# Nanobody substitutions against a Mycobacterium ahvazicum thioesterase

Target: MNVVHYLDFGSDAADALVRRIGVDETYRAKRRLGLFTAEHHLRYYSELIKDDTVDVYARVLQRSAKVVHLMSFTVDRHRQRLSGTLEIVLVHVDLVRRRPEAIPADIAAGLDEHIGSSSRLGWVAPICGAMGVRP

Starting nanobody, numbered sequentially: QVKLEESGGGLVQAGGSLRLSCAASGRTSKFSFLGWFRQTPGKERELVAAIINSLGMAHYADSVKGRFTISRDNAKSTVYLQMNSLKPEDTAVYYCAARERGKRDLYWGPGTQVTVSS

Predicted complex (target, then binder):
């Protein structure tokens, strides 16, 4: 049983996504702001066997002034179907004051752009099969 | 090379507490995962708790939620498992485990025995 791989791969994909939007080491060091996980929910539908190849990708589902809702998808490459999902709620925080802080406009714009792009493409792939996990 | 070494195991009465430690060395800055598994004879190792990458995510098995707390001392490259309200079914060998980003295999410590008596 390798539930750790779902958690690890899913969080890596989510981290990579927020880094591409601009929330990376430089953002933390220079602006003293960051994203932290408040909640996560893992679902998996099959075990990954050692040496299984998977594709993992992440989507921004929505955001508020201080919160980002993400989902990562782990897809079994051989069977071309969803093996698991990791839903993640991130809170934007001021690292100095250690409390929630509004997402700056540049980061918010990046998140909103990604939400729009994902909505257009989400009907073609495993997302349609995974839409049943939406609240 | 990467080495993981557990400590803090032992015998404890049901309802008691233990704190496990895992000292990690070698390439620890590359870890995407650092956590704890446990194993009883004849069964596969099961994930107990883990800290996963820079998003600050902590994960717990359902059987230990609310009783166990995982934490990390980044300065010492050490991960801890605080185990409270221990039950006889928590009896197992506890293993520290780590994964480097981009690698599939886990590194394992030698394990530490935890025994919870009735």
């Amino acid at each position: 049983m390798n539930v750790v791989h779902y958690l690890d791969f899913g969080s890596d994909a989510a981290d990579a996504l927020v880094r591409r939007i601009g929330v990376d080491e430089t953002y933390r060091a220079k602006r003293r702001l960051g994203l932290f996980t408040a909640e996560h929910h893992l679902r998996y539908y099959s075990e990954l066997i050692k040496d299984d190849t998977v594709d993992v990708y992440a989507r921004v589902l929505q955001r508020s002034a201080k919160v980002v809702h993400l989902m990562s998808f782990t897809v079994d490459r051989h069977r071309q179907r969803l093996s698991g999902t990791l839903e993640i709620v991130l809170v934007h925080v001021d690292l100095v004051r250690r409390r929630p802080e509004a997402i700056p406009a540049d980061i918010a714009a990046g998140l909103d752009e990604h939400i729009g792009s994902s909505s257009r493409l989400g009907w073609v792939a495993p997302i349609c099969g995974a839409m049943g996990v939406r609240p | 090379q990467v080495k993981l070494e557990e400590s803090g195991g032992g015998l404890v009465q049901a309802g008691g507490s233990l704190r496990l430690s895992c000292a990690a060395s070698g390439r620890t800055s590359k870890f995407s995962f650092l956590g704890w598994f446990r194993q009883t004879p004849g069964k596969e190792r099961e994930l107990v708790a883990a800290i996963i990458n820079s998003l600050g995510m902590a994960h717990y098995a359902d059987s230990v939620k609310g009783r166990f707390t995982i934490s990390r001392d980044n300065a010492k490259s050490t991960v801890y498992l605080q185990m409270n309200s221990l039950k006889p079914e928590d009896t197992a060998v506890y293993y520290c485990a780590a994964r480097e980003r981009g690698k599939r295999d886990l590194y394992w410590g030698p394990g530490t025995q935890v025994t919870v008596s009735s």

All structures and binding changes here are computational predictions, not observations.

## R104->L and L106->R

In the binder's CDR3, R104 hydrogen-bonds to target H5 and D52, while L106 grazes target V4. Might this variant be expected to bind more poorly?

Prediction: No, it should bind better, and it becomes the baseline.

L104 gives up those bonds, but R106 forms a salt bridge with target D8. That charge pairing may explain the gain, though neither substitution is tested alone.

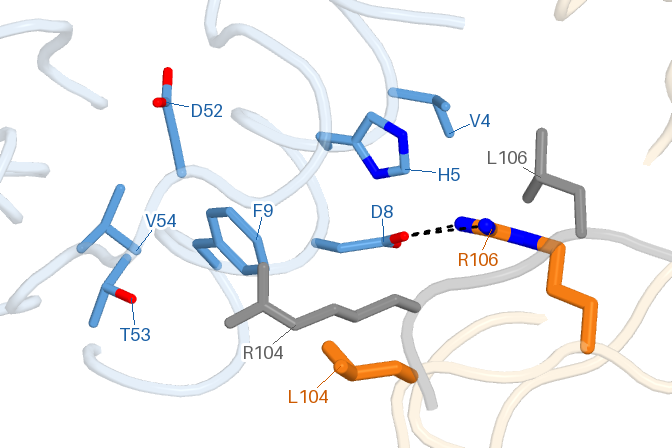
R104->L and L106->R near target H5, D8 and D52, with old side chains gray, new ones orange and target residues blue. Dashes in these pictures mark polar contacts in a single prediction; some don't hold up in repeat predictions, and the text doesn't count them.

## F33->P and R101->K

F33 in CDR1 rests against target V4, and R101 in CDR3 lies against target R19 while pairing with E25. Does this variant weaken or strengthen the association?

Prediction: It weakens it greatly.

No reliable complex emerges. Lysine preserves the charge, so proline's backbone constraint is the likelier, though unproven, cause.

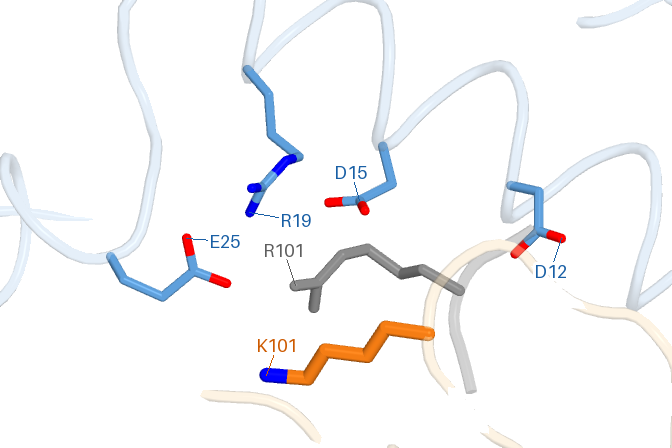
R101->K laid onto the earlier pose, near target R19 and E25.

## I52->Y

I52 in CDR2 contacts target L7. Does tyrosine here damage the interface?

Prediction: Yes, binding likely suffers badly.

Y52 reaches target L7, D8 and S11 and hydrogen-bonds to D8, while binder M57 loses target I88. The contacts do not readily explain so large a drop.

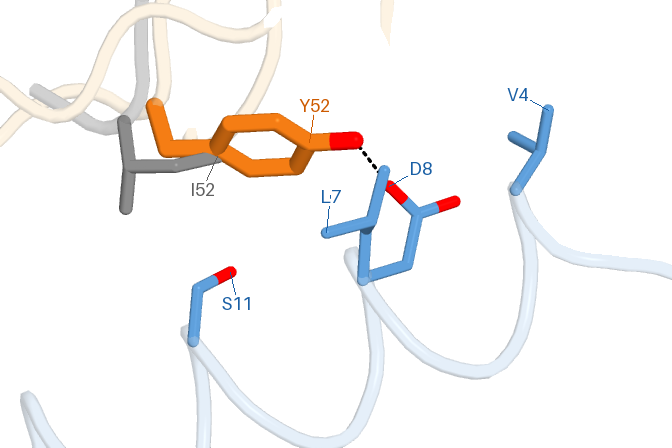
I52->Y beside target L7, D8 and S11.

## I52->T, H59->Y and R101->Q

I52 and H59 of CDR2 both touch target L7, H59 hydrogen-bonds to target H40, and R101 pairs with target E25. Would this variant improve on the baseline?

Prediction: No, it is a major setback.

T52 and Y59 still reach L7, but the H40 bond and E25 salt bridge disappear. Either loss could contribute.

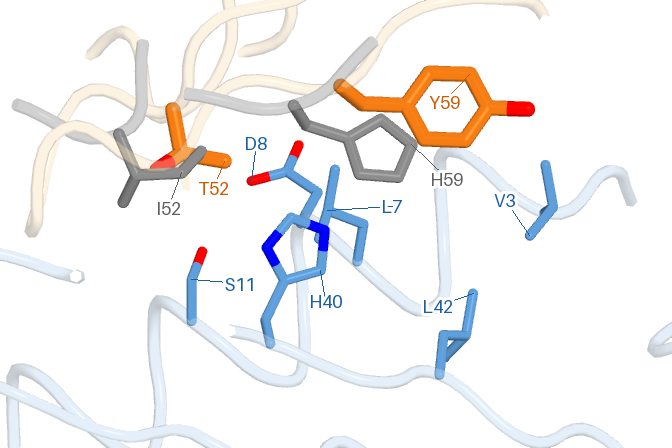
H59->Y and I52->T near target L7, S11 and H40.

## F33->D, L55->P and R99->T

F33 touches target V4, L55 in CDR2 bonds through its backbone to target T37, and R99 in CDR3 pairs with target D8 and D12. Is affinity expected to increase?

Prediction: No, a large decrease is expected.

The binder finds no dependable placement. Proline lacks a backbone NH to donate, and the other substitutions make the binder more negative beside an acidic helix, so each is suspect.

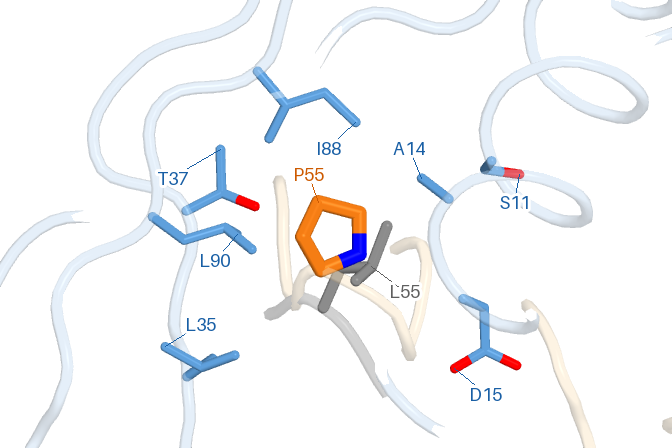
L55->P laid onto the earlier pose, near target S11, D15 and T37.

## A58->D and R101->H

A58 in CDR2 brushes target H40, and R101 pairs with target E25. Does this variant stick better?

Prediction: No, binding becomes much worse.

D58 still only brushes H40, and H101 moves to target D12 and A16. Binder H59 loses its bond to H40, which may matter, as may the added negative charge.

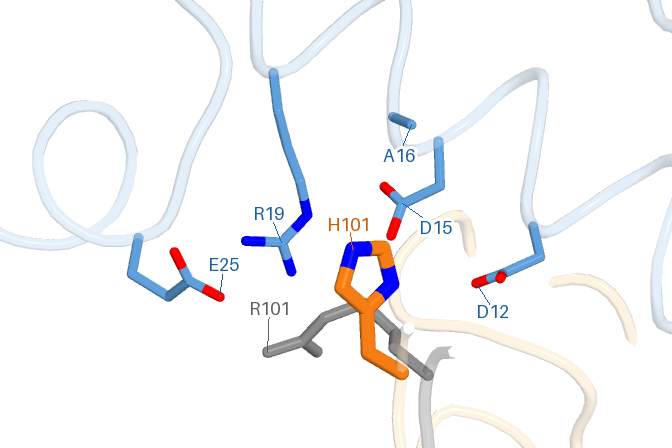
R101->H among target D12, A16, R19 and E25.

## M57->L

M57 in CDR2 lies against T37, H40 and I88 on the target's strands. Might leucine be expected to bind more poorly?

Prediction: No, it should bind better, and L57 joins the baseline.

Leucine keeps the same partners, and its less flexible side chain may fit them at lower cost. Binder G102 gains a backbone bond to target D12, while R101 loses E25.

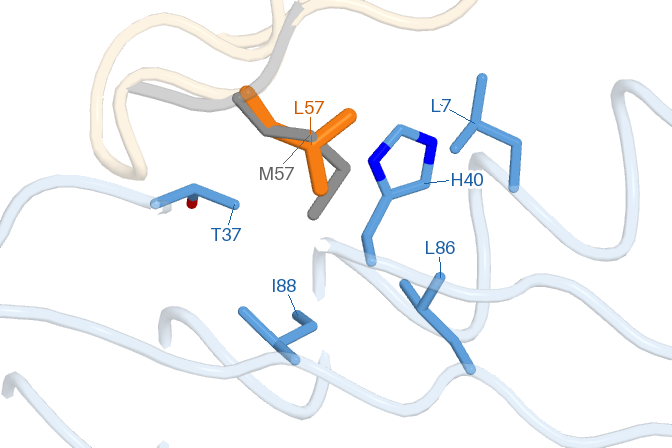
M57->L against target T37, H40 and I88.

## S54->R and A58->G

In CDR2, S54 hydrogen-bonds to target D15 and A58 skims target H40. Does this variant weaken or strengthen the association?

Prediction: It weakens it sharply.

The modelled arrangement is unreliable. Arginine may be too long for serine's place, or glycine may loosen the binder's backbone.

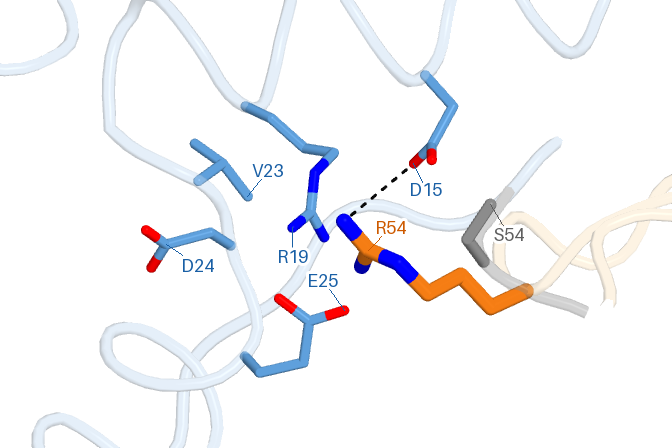
S54->R near target D15, R19 and E25.

## F33->M, I52->Y and L104->R

F33 contacts target V4, I52 now sits against target S11, and L104 grazes target F9. Does this combination damage the interface?

Prediction: No, it likely benefits binding, and all three substitutions enter the baseline.

Y52 spans target L7 and S11, M33 brushes target D8, and R104 regains its bond to the target's D52 backbone. Binder S32 and N53 gain hydrogen bonds to target D12 and S11, respectively. Tyrosine fared badly on its own earlier, so it seems to depend on its surroundings, perhaps M33 or L57.

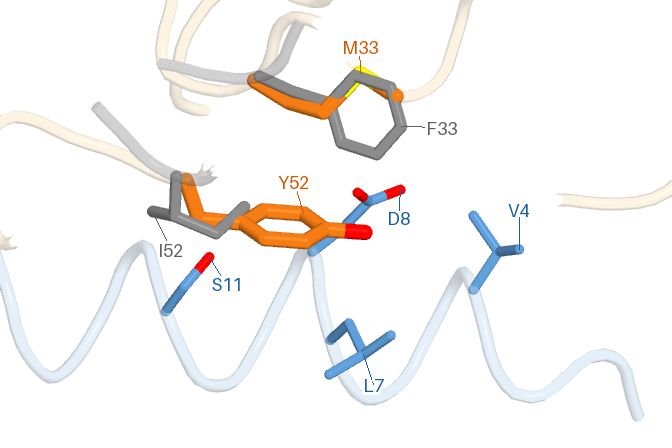
I52->Y and F33->M beside target V4, L7, D8 and S11.

## L55->S and L57->V

L55 nestles among target A14, V18, L35 and L90, and L57 covers target T37, H40 and I88. Would this variant improve on the baseline?

Prediction: No, it is a severe setback.

No trustworthy complex forms. The smaller side chains probably leave this largely hydrophobic surface underfilled.

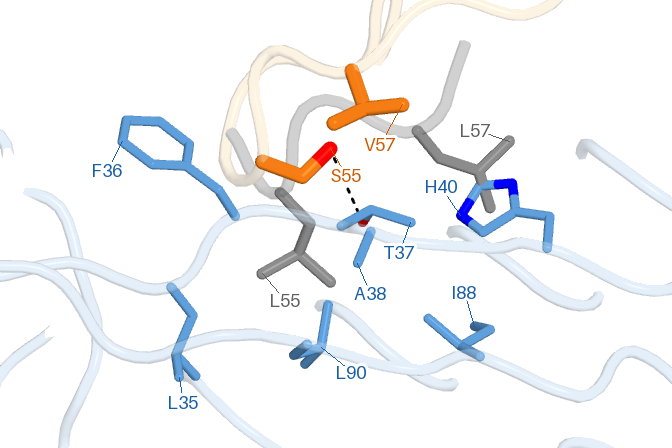
L55->S and L57->V facing target L35, T37, I88 and L90.

## R101->Q and G102->V

In CDR3, R101 sits near the like-charged target R19, and G102's backbone bonds to target D12. Is affinity expected to increase?

Prediction: No, a steep decrease is expected.

The binder's position becomes uncertain. Branched valine may not tolerate the backbone shape or tight space that glycine allows.

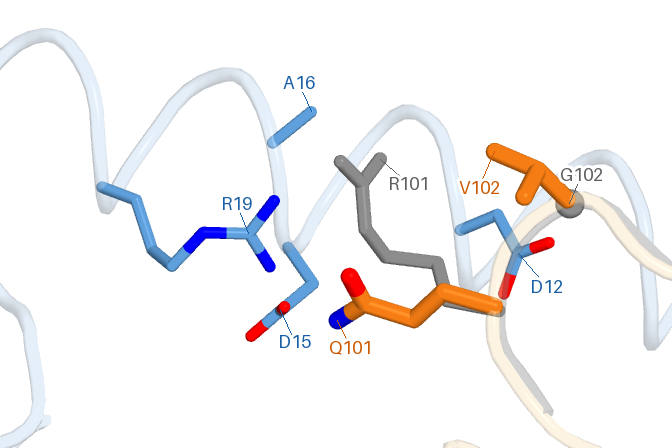
R101->Q and G102->V laid onto the earlier pose, near target D12 and R19.

## Y52->I, R99->F and R106->Q

Y52 contacts target L7 and S11. Both arginines pair with target D8, and R99 also with D12. Does this variant stick better?

Prediction: No, binding becomes far worse.

The binder shifts: I52 keeps only S11, F99 meets target V4, and Q106 grazes target M1. Losing the salt bridges is a plausible cause, although Y52->I may contribute.

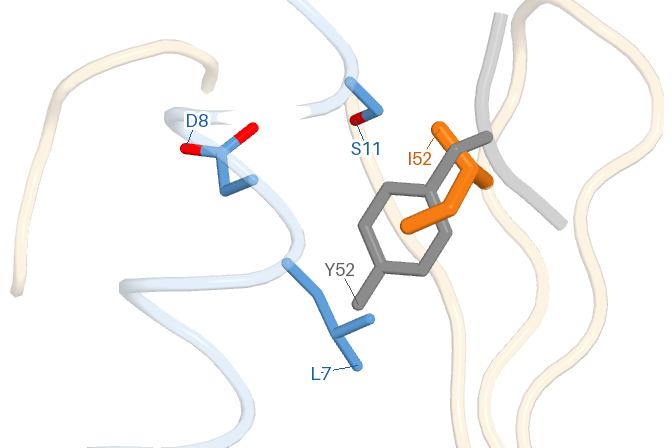
Y52->I beside target L7, D8 and S11.

## R101->Q

R101 remains close to target R19. Might glutamine alone be expected to bind more poorly?

Prediction: No, binding should be similar, and the baseline keeps R101.

Q101 escapes the like-charge pairing and touches target D12, while binder N53 loses a bond to target S11. This neutral result points to G102->V as the trouble in the earlier pair.

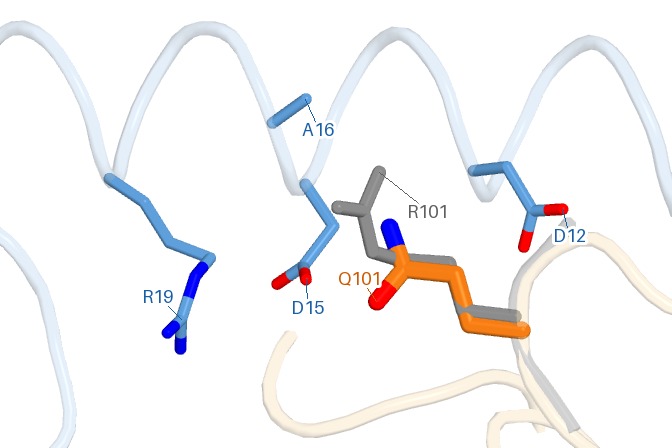
R101->Q near target D12 and R19.

## L55->Y and R99->Y

L55 fills the hydrophobic patch around target L35 and L90, and R99 pairs with target D8 and D12. Does this variant weaken or strengthen the association?

Prediction: It weakens it substantially.

Y55 keeps the backbone bonds to target T37 but loses A14 and V18. Y99 trades its salt bridges for contact with target V4 and H5. Poorer fit and lost charge could both be responsible.

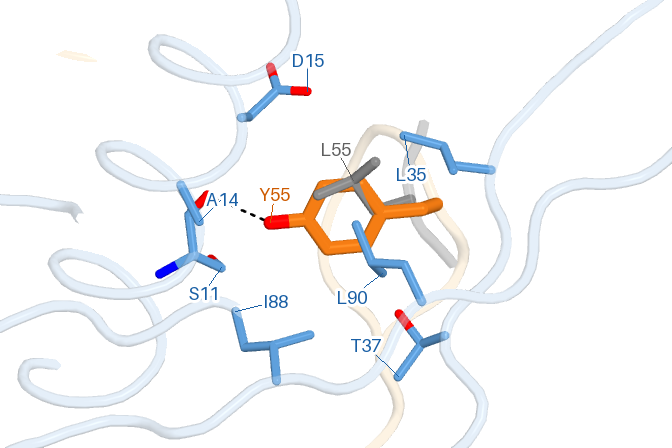
L55->Y near target D15, L35, T37 and L90.

## L55->S, L57->K and H59->M

The CDR2 leucines cover target L35, I88 and L90, and H59 hydrogen-bonds to target H40. Does this variant damage the interface?

Prediction: Yes, binding likely suffers severely.

No credible docking emerges. Serine and lysine are poor matches for hydrophobic partners, and methionine cannot replace histidine's hydrogen bond.

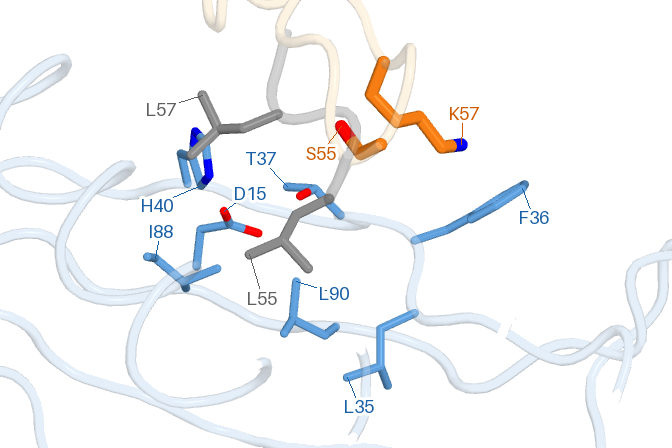
L55->S and L57->K facing target L35, T37, H40 and I88.

## What this target wants

The best design carries F33->M, I52->Y, M57->L and L106->R, with R104 restored. Its modelled interface is confident, and it is predicted to bind far better than the starting nanobody.

Final sequence: QVKLEESGGGLVQAGGSLRLSCAASGRTSKFSMLGWFRQTPGKERELVAAIYNSLGLAHYADSVKGRFTISRDNAKSTVYLQMNSLKPEDTAVYYCAARERGKRDRYWGPGTQVTVSS

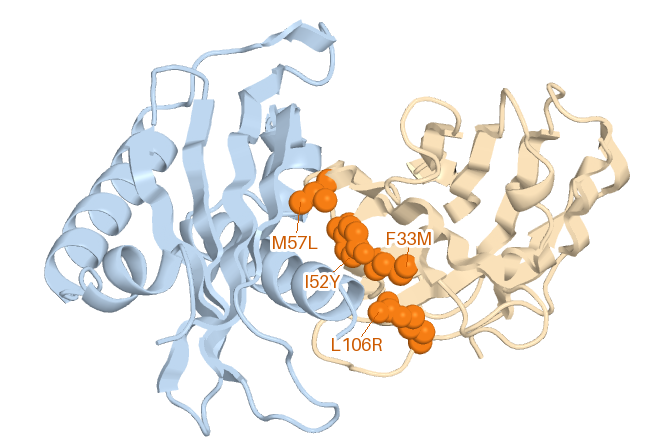
The final complex, with the target pale blue, the binder pale orange and side chains that differ from the start as orange spheres.

The predictions favor leucines at binder positions 55 and 57 against the target's hydrophobic strands, with backbone bonds to target T37 and binder H59 bonding to target H40. Along the target's acidic helix, they favor arginines at 99 and 106 for D8 and D12, small polar residues at 53 and 54 for S11 and D15, and glycine at 102. Tyrosine at 52 is favored only in the later combination, while 101 accepts arginine or glutamine.

They disfavor proline at 33 or 55, shrinking or charging the leucine positions, adding bulk at 54, 55 or 102, and removing the charge at 99. Most of these warnings come from combined substitutions, so individual blame remains uncertain.